The starting design is a nanobody (VHH) modelled against glutaredoxin from Desulfuromonas thiophila.

Target sequence: MPEIHFYFSPLCPRCRGARRELERLRQQRPDLTIEEINVLRQPLRSWRAGIRLIPALQAGAQHLSGLWLNPAQLQAFLDRLDADNDRLD

Starting nanobody: EVQLAESGGGLVEPGGSLRLSCAASGRTSLILLGGWGRQAPGKQRELVATITIDGSILYVDSVKGRFTISRDNAKNTVYLQMNSLKPEDTAVYYCNAVYLKANGTLKDSWGQGTQVTVSS

In silico complex, binder last:
Amino acid sequence: MPEIHFYFSPLCPRCRGARRELERLRQQRPDLTIEEINVLRQPLRSWRAGIRLIPALQAGAQHLSGLWLNPAQLQAFLDRLDADNDRLD
Amino acid sequence: EVQLAESGGGLVEPGGSLRLSCAASGRTSLILLGGWGRQAPGKQRELVATITIDGSILYVDSVKGRFTISRDNAKNTVYLQMNSLKPEDTAVYYCNAVYLKANGTLKDSWGQGTQVTVSS
Repeated sequence: MPEIHFYFSPLCPRCRGARRELERLRQQRPDLTIEEINVLRQPLRSWRAGIRLIPALQAGAQHLSGLWLNPAQLQAFLDRLDADNDRLD
Repeated sequence: EVQLAESGGGLVEPGGSLRLSCAASGRTSLILLGGWGRQAPGKQRELVATITIDGSILYVDSVKGRFTISRDNAKNTVYLQMNSLKPEDTAVYYCNAVYLKANGTLKDSWGQGTQVTVSS
């Protein structure tokens, strides 16, 4: 199961909402490893990872970004990640 | 949205020095990283030096100890002090910035380039 990287900024109100949804998912899925990456602190890392819009999630070959990261999008992202992990394991 | 204006290039003898400047202007955006790339004829553009918003600095090995990147936040300007110049430093030098827009978009901007020629 690849580590999930969550790209955000403290200056981004929508990132606060996405973070709260991720915390809820972590409580439901304690097997998930999530690293939060502050683009103000690690801009070169964020840019080289291909991040062009925050909030964003990246894990393995999967990515998700948008102005709103709603629960349905987050669940679809996890479903794609689970599917990839099942094929590779 | 972020415009970059470069200056300071020129012709210099080996061992000489030049100071490049890059002034940033445009709409209110947060510059997360400023830096310099260079491109010699027939070669790909390569990163030379970067400085992040928190002050972290990176140089490529070929310029370490000879080049110094710095910034003046009051003037919104990034500098590259180039000392002990060698003919292999001959290139067009481009200023670069990575910035965060209010809508959450990360973008980059490049300057027009300034020629640096090191020749005896």

All structures here are computed, so every effect on binding is a prediction rather than a measurement. Residues are numbered sequentially along each chain, not by an antibody scheme.

The binder's Leu32 and Leu33 (CDR1) and Thr52 (CDR2) cover a patch formed by target Val39, Leu40, Pro43 and Leu44. In CDR3, Val98, Leu106 and Asp108 lie against target Trp47, and Leu100 against target Ile54. This loop also hydrogen-bonds through its backbone to target Arg14, Arg52 and Ile54.

Each design mutates the template, the best binder so far, and is compared with it.

## Design 1

Q: In CDR3, Asn103 has a backbone hydrogen bond with target Arg14, and Lys107 grazes target Trp47. What does Asn103→Pro + Lys107→Arg do?

A: Predicted affinity falls, and no reliable pose emerges. Proline may constrain the loop unfavorably, though either mutation could be responsible.

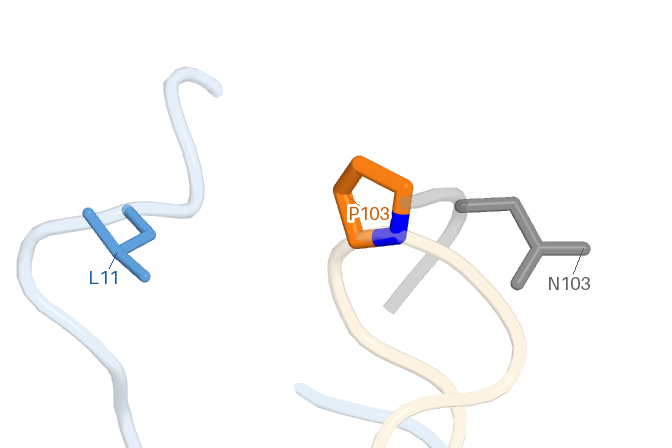
Asn103→Pro near target Leu11, with the old side chain gray, the new one orange and target residues blue. Dashes in these pictures mark polar contacts in a single prediction; a bond that most other predictions lack is treated as absent in the text.

## Design 2

Q: Leu33 rests on target Pro43 and Leu44, while Leu106 meets target Trp47 and pairs backbones with target Arg52. How does Leu33→Ile + Leu106→Pro fare?

A: It comes out far behind in the prediction, with its placement uncertain. Proline lacks a backbone NH and could disrupt the pairing, but Ile33 may contribute.

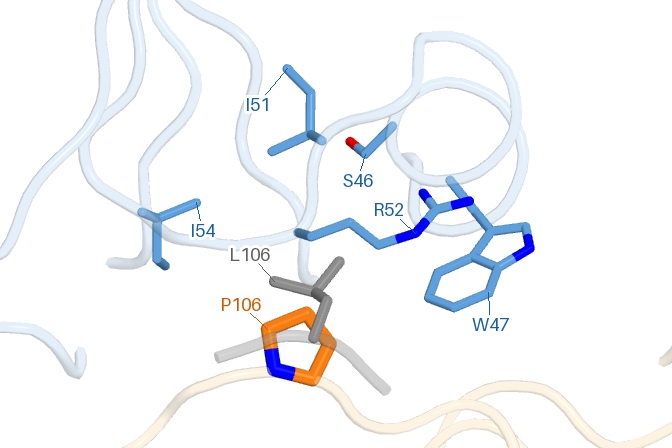
Leu106→Pro laid onto the template's pose, near target Trp47, Ile51 and Arg52.

## Design 3

Q: Leu30 in CDR1 brushes target Leu11 and Leu40, and Val98 touches target Trp47. What follows from Leu30→Ile + Val98→Tyr?

A: The pair is expected to hurt. The model finds no convincing pose; perhaps tyrosine is too bulky beside Trp47.

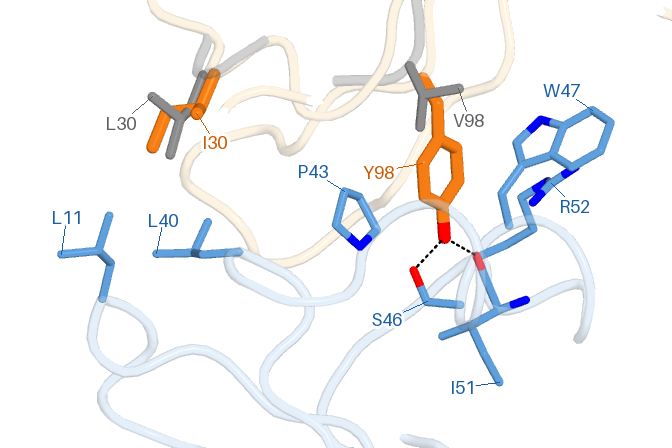
Val98→Tyr and Leu30→Ile, with target Leu11, Leu40, Pro43 and Trp47.

## Design 4

Q: The binder's Asp54 (CDR2) just reaches target Arg41, and Gly104 (CDR3) pairs backbones with target Ile54. What about Asp54→Tyr + Gly104→Gln?

A: Predicted affinity rises, and this becomes the template. Tyr54 lies against target Leu40 and Arg41. Gln104 keeps the backbone bond and adds packing on target Cys12 and Ile54, while Leu100 loses its Ile54 contact. Both larger side chains probably bury more surface, but their shares are unknown.

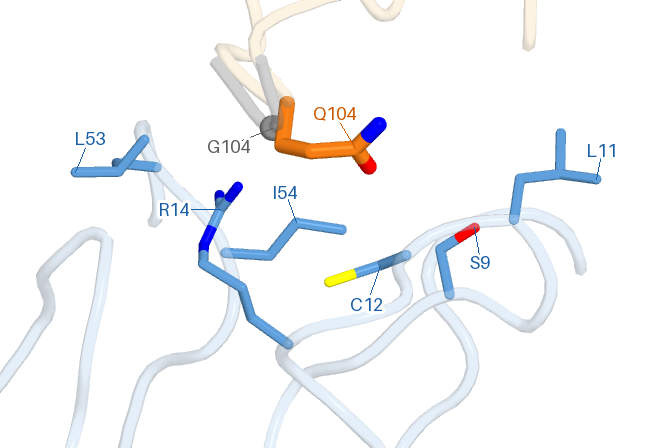
Gly104→Gln among target Cys12, Arg14 and Ile54.

## Design 5

Q: Leu32 covers target Val39, Leu40 and Pro43, and Thr50 (CDR2) skims target Leu44. What is the effect of Leu32→Arg + Thr50→Asn?

A: Predicted affinity is much lower. Asn50 meets Leu44, but Arg32 loses Val39. Despite new contacts elsewhere, Leu33 leaves target Pro43 and Leu106 stops packing on target Arg52. Charged and polar groups probably suit this greasy patch poorly.

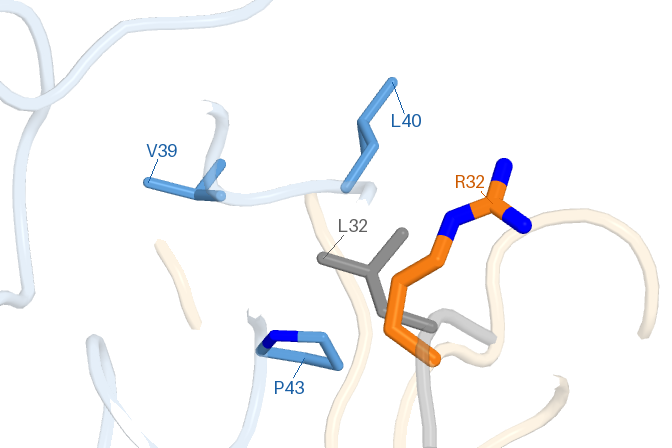
Leu32→Arg beside target Val39, Leu40 and Pro43.

## Design 6

Q: Gln104 lies against target Cys12 and Ile54. What happens with Gln104→Ser?

A: The prediction hardly moves, so Gln104 stays. Serine loses that packing but retains the backbone bond to Ile54. Neighboring Asn103 gains packing and a hydrogen bond with target Leu11, which may compensate.

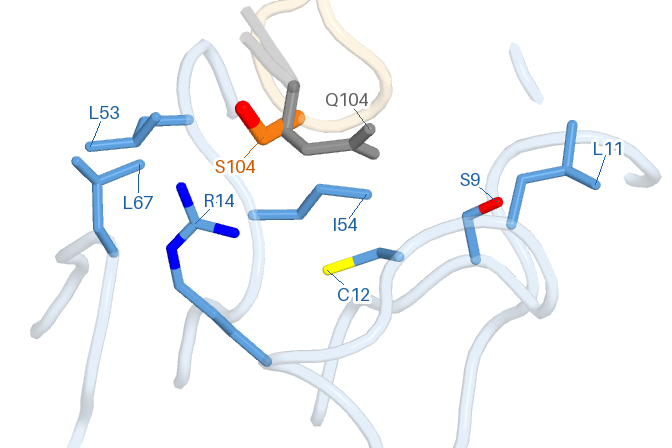
Gln104→Ser near target Leu11, Cys12 and Ile54.

## Design 7

Q: With Thr50 at the edge of target Leu44 and Gln104 on target Cys12 and Ile54, how does Thr50→Leu + Gln104→Asp compare?

A: The predicted effect is negative. Leu50 packs against Leu44, and Asp104 keeps glutamine's contacts while adding a salt bridge to target Arg14. These contacts do not explain the loss, though partly burying a charge can be costly.

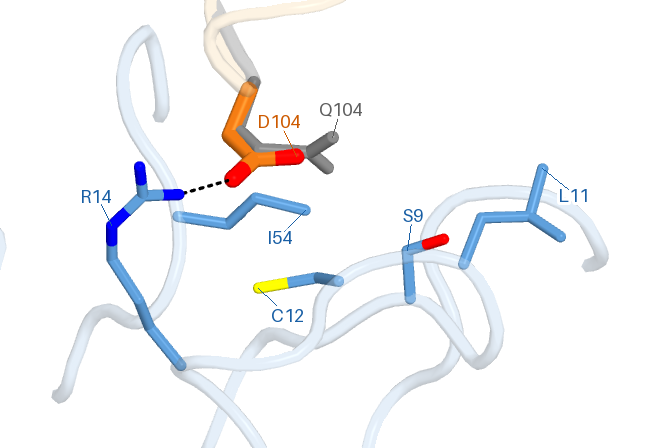
Gln104→Asp with target Cys12, Arg14 and Ile54.

## Design 8

Q: In this template, Leu106 nestles against target Trp47, Ile51 and Arg52. Does Leu106→Ile matter?

A: Predicted affinity is about level, and leucine is kept. Isoleucine trades Ile51 for target Val39 and preserves the backbone bond to Arg52, suggesting that the site accepts more than one hydrophobic shape.

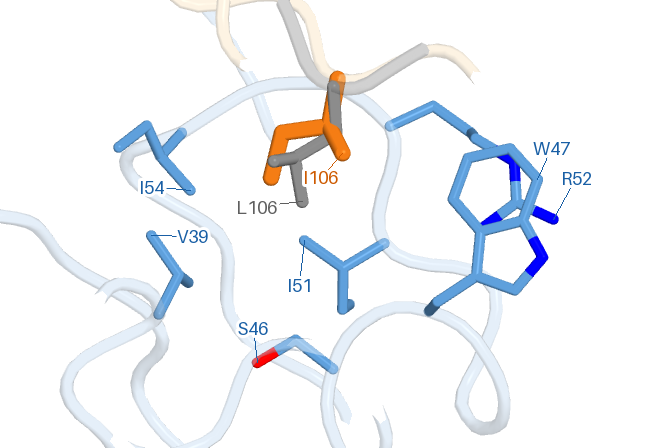
Leu106→Ile among target Val39, Trp47, Ile51 and Arg52.

## Design 9

Q: Leu32 and Leu33 together span target Val39, Leu40, Pro43 and Leu44. What comes of Leu32→Ile + Leu33→Thr?

A: Predicted affinity drops sharply, and the binder cannot be placed with confidence. Both replacements branch close to the backbone and may fit this patch less well than leucine.

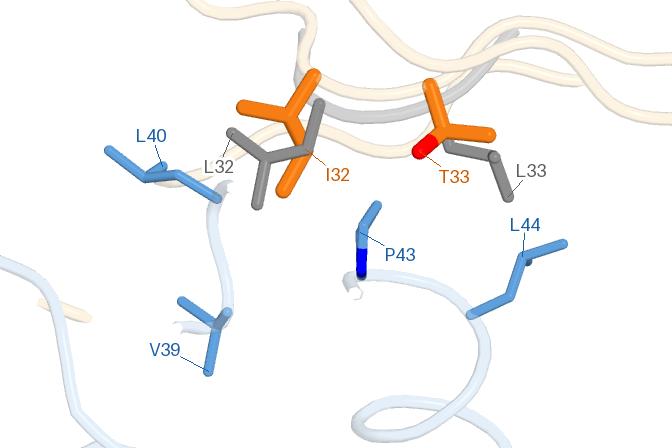
Leu32→Ile and Leu33→Thr with target Val39, Leu40, Pro43 and Leu44.

## Design 10

Q: Thr105 in CDR3 makes only glancing contact with target Arg52 and Leu53. What does Thr105→Tyr do?

A: It is expected to help and is carried forward. The ring packs against target Leu53 and Leu67, probably covering hydrophobic surface beyond threonine's reach. Nearby, Asn103 engages target Leu11, and Gln104 adds a hydrogen bond to the backbone of target Ile54.

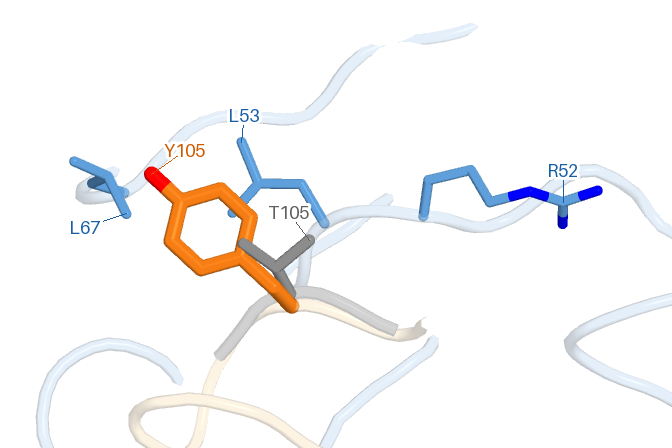
Thr105→Tyr beside target Arg52, Leu53 and Leu67.

## Design 11

Q: Leu33 sits on target Pro43 and Leu44. Gln104 now touches target Cys12 and Leu67 and hydrogen-bonds to the backbone at target Ile54 and Leu67. How does Leu33→Ala + Gln104→Gly fare?

A: The predicted effect is strongly negative. Ala33 reaches only Leu44, and Gly104 keeps only the backbone pairing. Asn103 also loses target Leu11, and Tyr105 loses Leu67. Trimming both side chains likely loosens two parts of the interface at once.

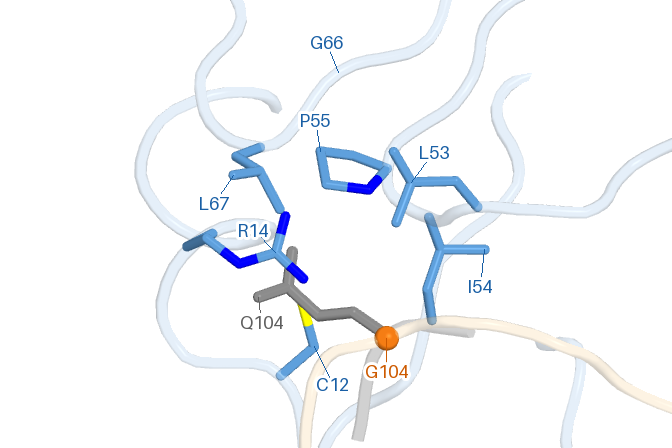
Gln104→Gly near target Cys12, Ile54 and Leu67.

## Design 12

Q: Leu106 currently contacts target Val39, Trp47 and Arg52. What follows from Leu106→Lys?

A: Predicted affinity is far lower, with no dependable pose. Lysine would bring positive charge into a largely hydrophobic site beside Arg52, a plausible cause.

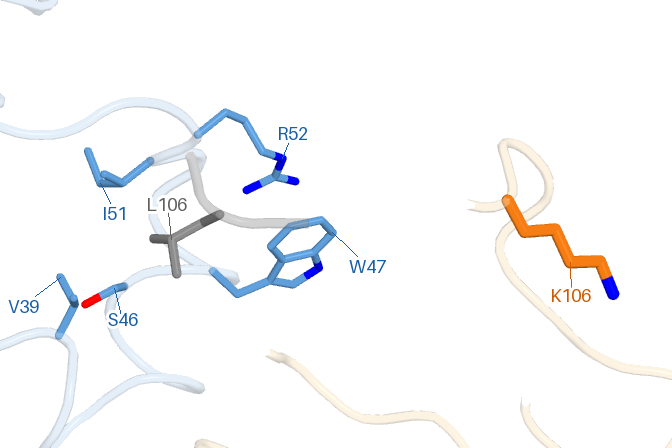
Leu106→Lys laid onto the template's pose, near target Val39, Trp47 and Arg52.

## Design 13

Q: Leu30 grazes target Leu11 and Leu40, while Gln104 bonds to the backbone at target Ile54 and Leu67. What about Leu30→Phe + Gln104→His?

A: This design falls behind in the prediction. Phe30 makes no lasting contact. His104 adds target Pro13 but lacks glutamine's side-chain hydrogen bonds, and Tyr105 slips off Leu67. Those losses may outweigh the extra packing.

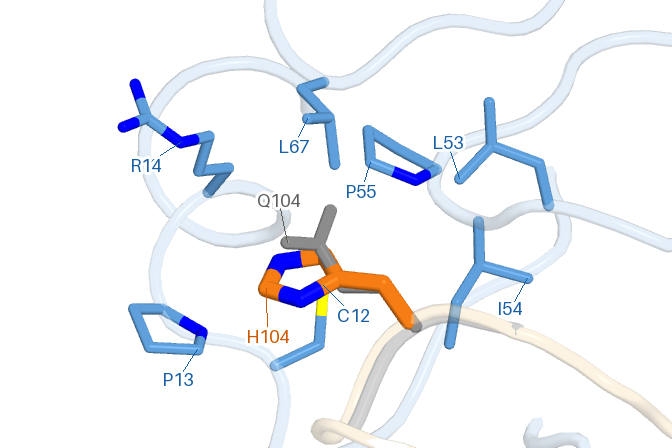
Gln104→His with target Cys12, Pro13, Ile54 and Leu67.

## Design 14

Q: Leu33 covers target Pro43 and Leu44, and Gln104 reaches target Cys12, Ile54 and Leu67. How does Leu33→Ser + Gln104→Ser compare?

A: Predicted affinity falls. Ser33 scarcely meets its patch and Ser104 retains only the backbone pairing, although Thr50 gains target Leu44 and Leu106 gains target Ser46. Ser104 was neutral in design 6, which points toward position 33, but glutamine has more contacts to lose in this template.

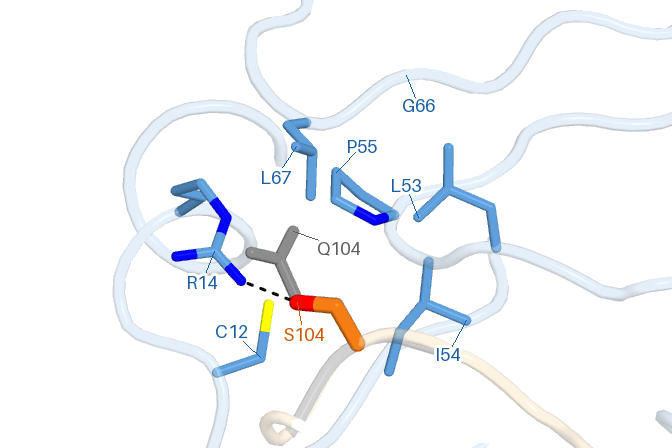
Gln104→Ser beside target Cys12, Ile54 and Leu67.

## Design 15

Q: Val98 and Asp108 both lean on target Trp47. What is the effect of Val98→Ile + Asp108→Glu?

A: The pair comes out ahead in the prediction and becomes the template. Ile98 reaches target Pro43 and Leu44 as well as Trp47, while Glu108 adds a hydrogen bond to Trp47. One extra carbon in each side chain seems to close small gaps, though neither is tested alone.

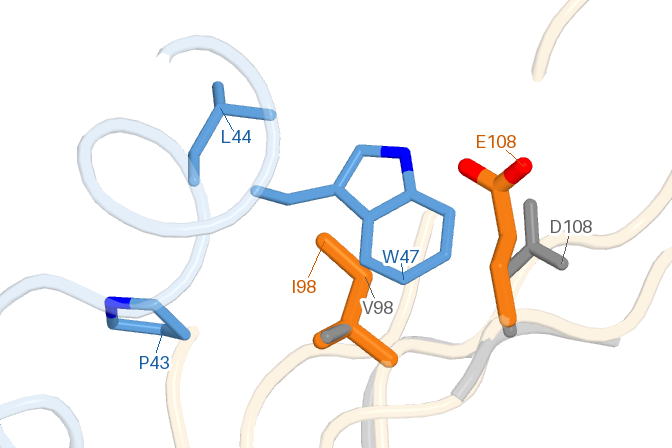
Val98→Ile and Asp108→Glu around target Pro43, Leu44 and Trp47.

## Design 16

Q: Leu58 in CDR2 has no consistent target contact, whereas Leu106 touches target Val39, Trp47, Ile51 and Arg52. What does Leu58→Tyr + Leu106→Met do?

A: Predicted affinity is essentially unchanged, and the template stands. Tyr58 finds no steady partner either. Met106 keeps leucine's contacts and adds target Ser46, while Asn103 loses its packing on target Leu11. Methionine appears to be another acceptable hydrophobic filler.

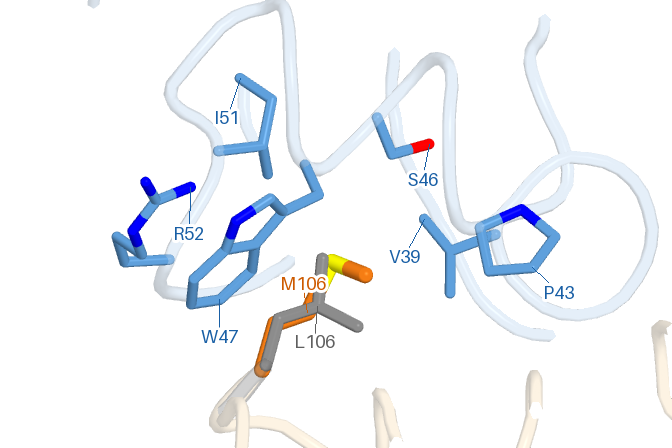
Leu106→Met among target Val39, Ser46, Trp47, Ile51 and Arg52.

## Design 17

Q: The binder's Thr52 rests against target Pro43. What happens with Thr52→Asn?

A: The predicted effect is neutral, so threonine remains. Asparagine exchanges that packing for a hydrogen bond to the backbone of target Arg41, apparently an even trade.

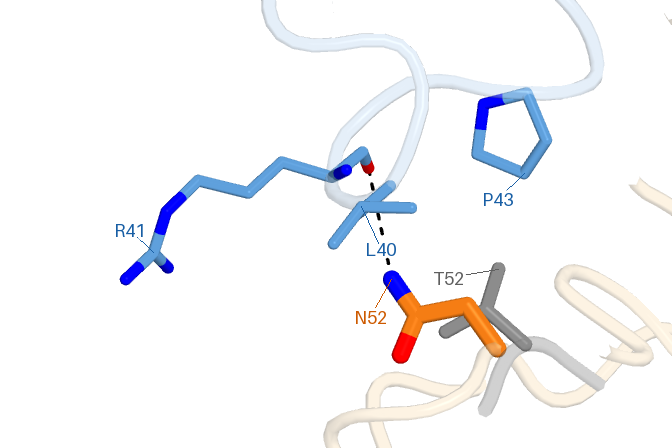
Thr52→Asn near target Leu40, Arg41 and Pro43.

## Design 18

Q: Tyr105 lies across target Leu53 and Leu67. How does Tyr105→Arg fare?

A: It is expected to hurt. Arginine holds only Leu53, Gln104 loses its side-chain bonds to target Ile54 and Leu67, and Asn103 no longer packs on target Leu11. The ring probably both covers the leucines and steadies the loop.

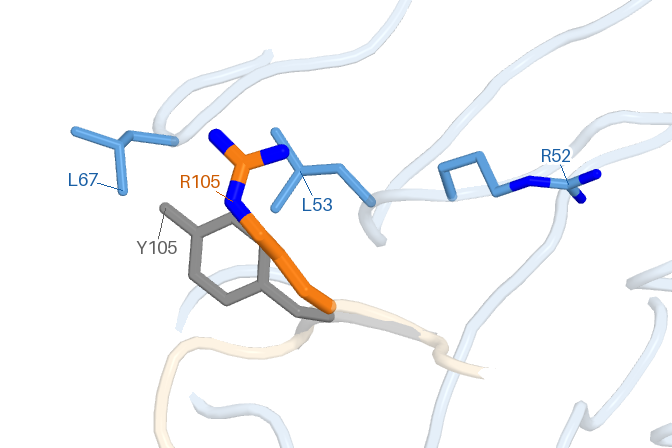
Tyr105→Arg beside target Arg52, Leu53 and Leu67.

## What this target wants

The best binder is design 15, carrying Asp54→Tyr + Val98→Ile + Gly104→Gln + Thr105→Tyr + Asp108→Glu. Its predicted affinity is far higher than the starting design's, and its interface is modelled with confidence.

Final sequence: EVQLAESGGGLVEPGGSLRLSCAASGRTSLILLGGWGRQAPGKQRELVATITIYGSILYVDSVKGRFTISRDNAKNTVYLQMNSLKPEDTAVYYCNAIYLKANQYLKESWGQGTQVTVSS

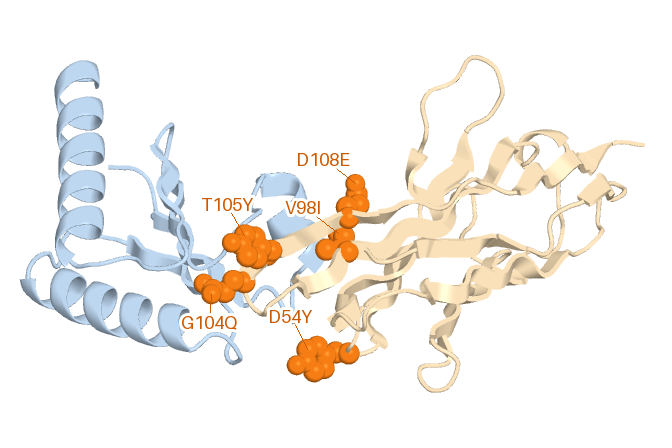
The final complex, with the target pale blue, the binder pale orange and side chains that differ from the start as orange spheres.

The predictions favor hydrophobic cover for target Val39, Leu40, Pro43, Leu44 and Trp47. The binder supplies it with Leu32, Leu33, Ile98 and a medium-sized nonpolar residue at 106 (leucine, isoleucine or methionine). At the edges, Tyr54 covers target Leu40 and Arg41, and Glu108 hydrogen-bonds to target Trp47.

They also favor a CDR3 whose backbone at 104 and 106 pairs with target Ile54 and Arg52, with Tyr105 over target Leu53 and Leu67. Glutamine suits position 104, though serine matches it in an earlier template.

The clearest things to avoid are lysine at 106 and arginine at 105. On evidence from paired mutations only, the predictions also disfavor replacing Leu32 or Leu33, proline at 103 or 106, and tyrosine at 98.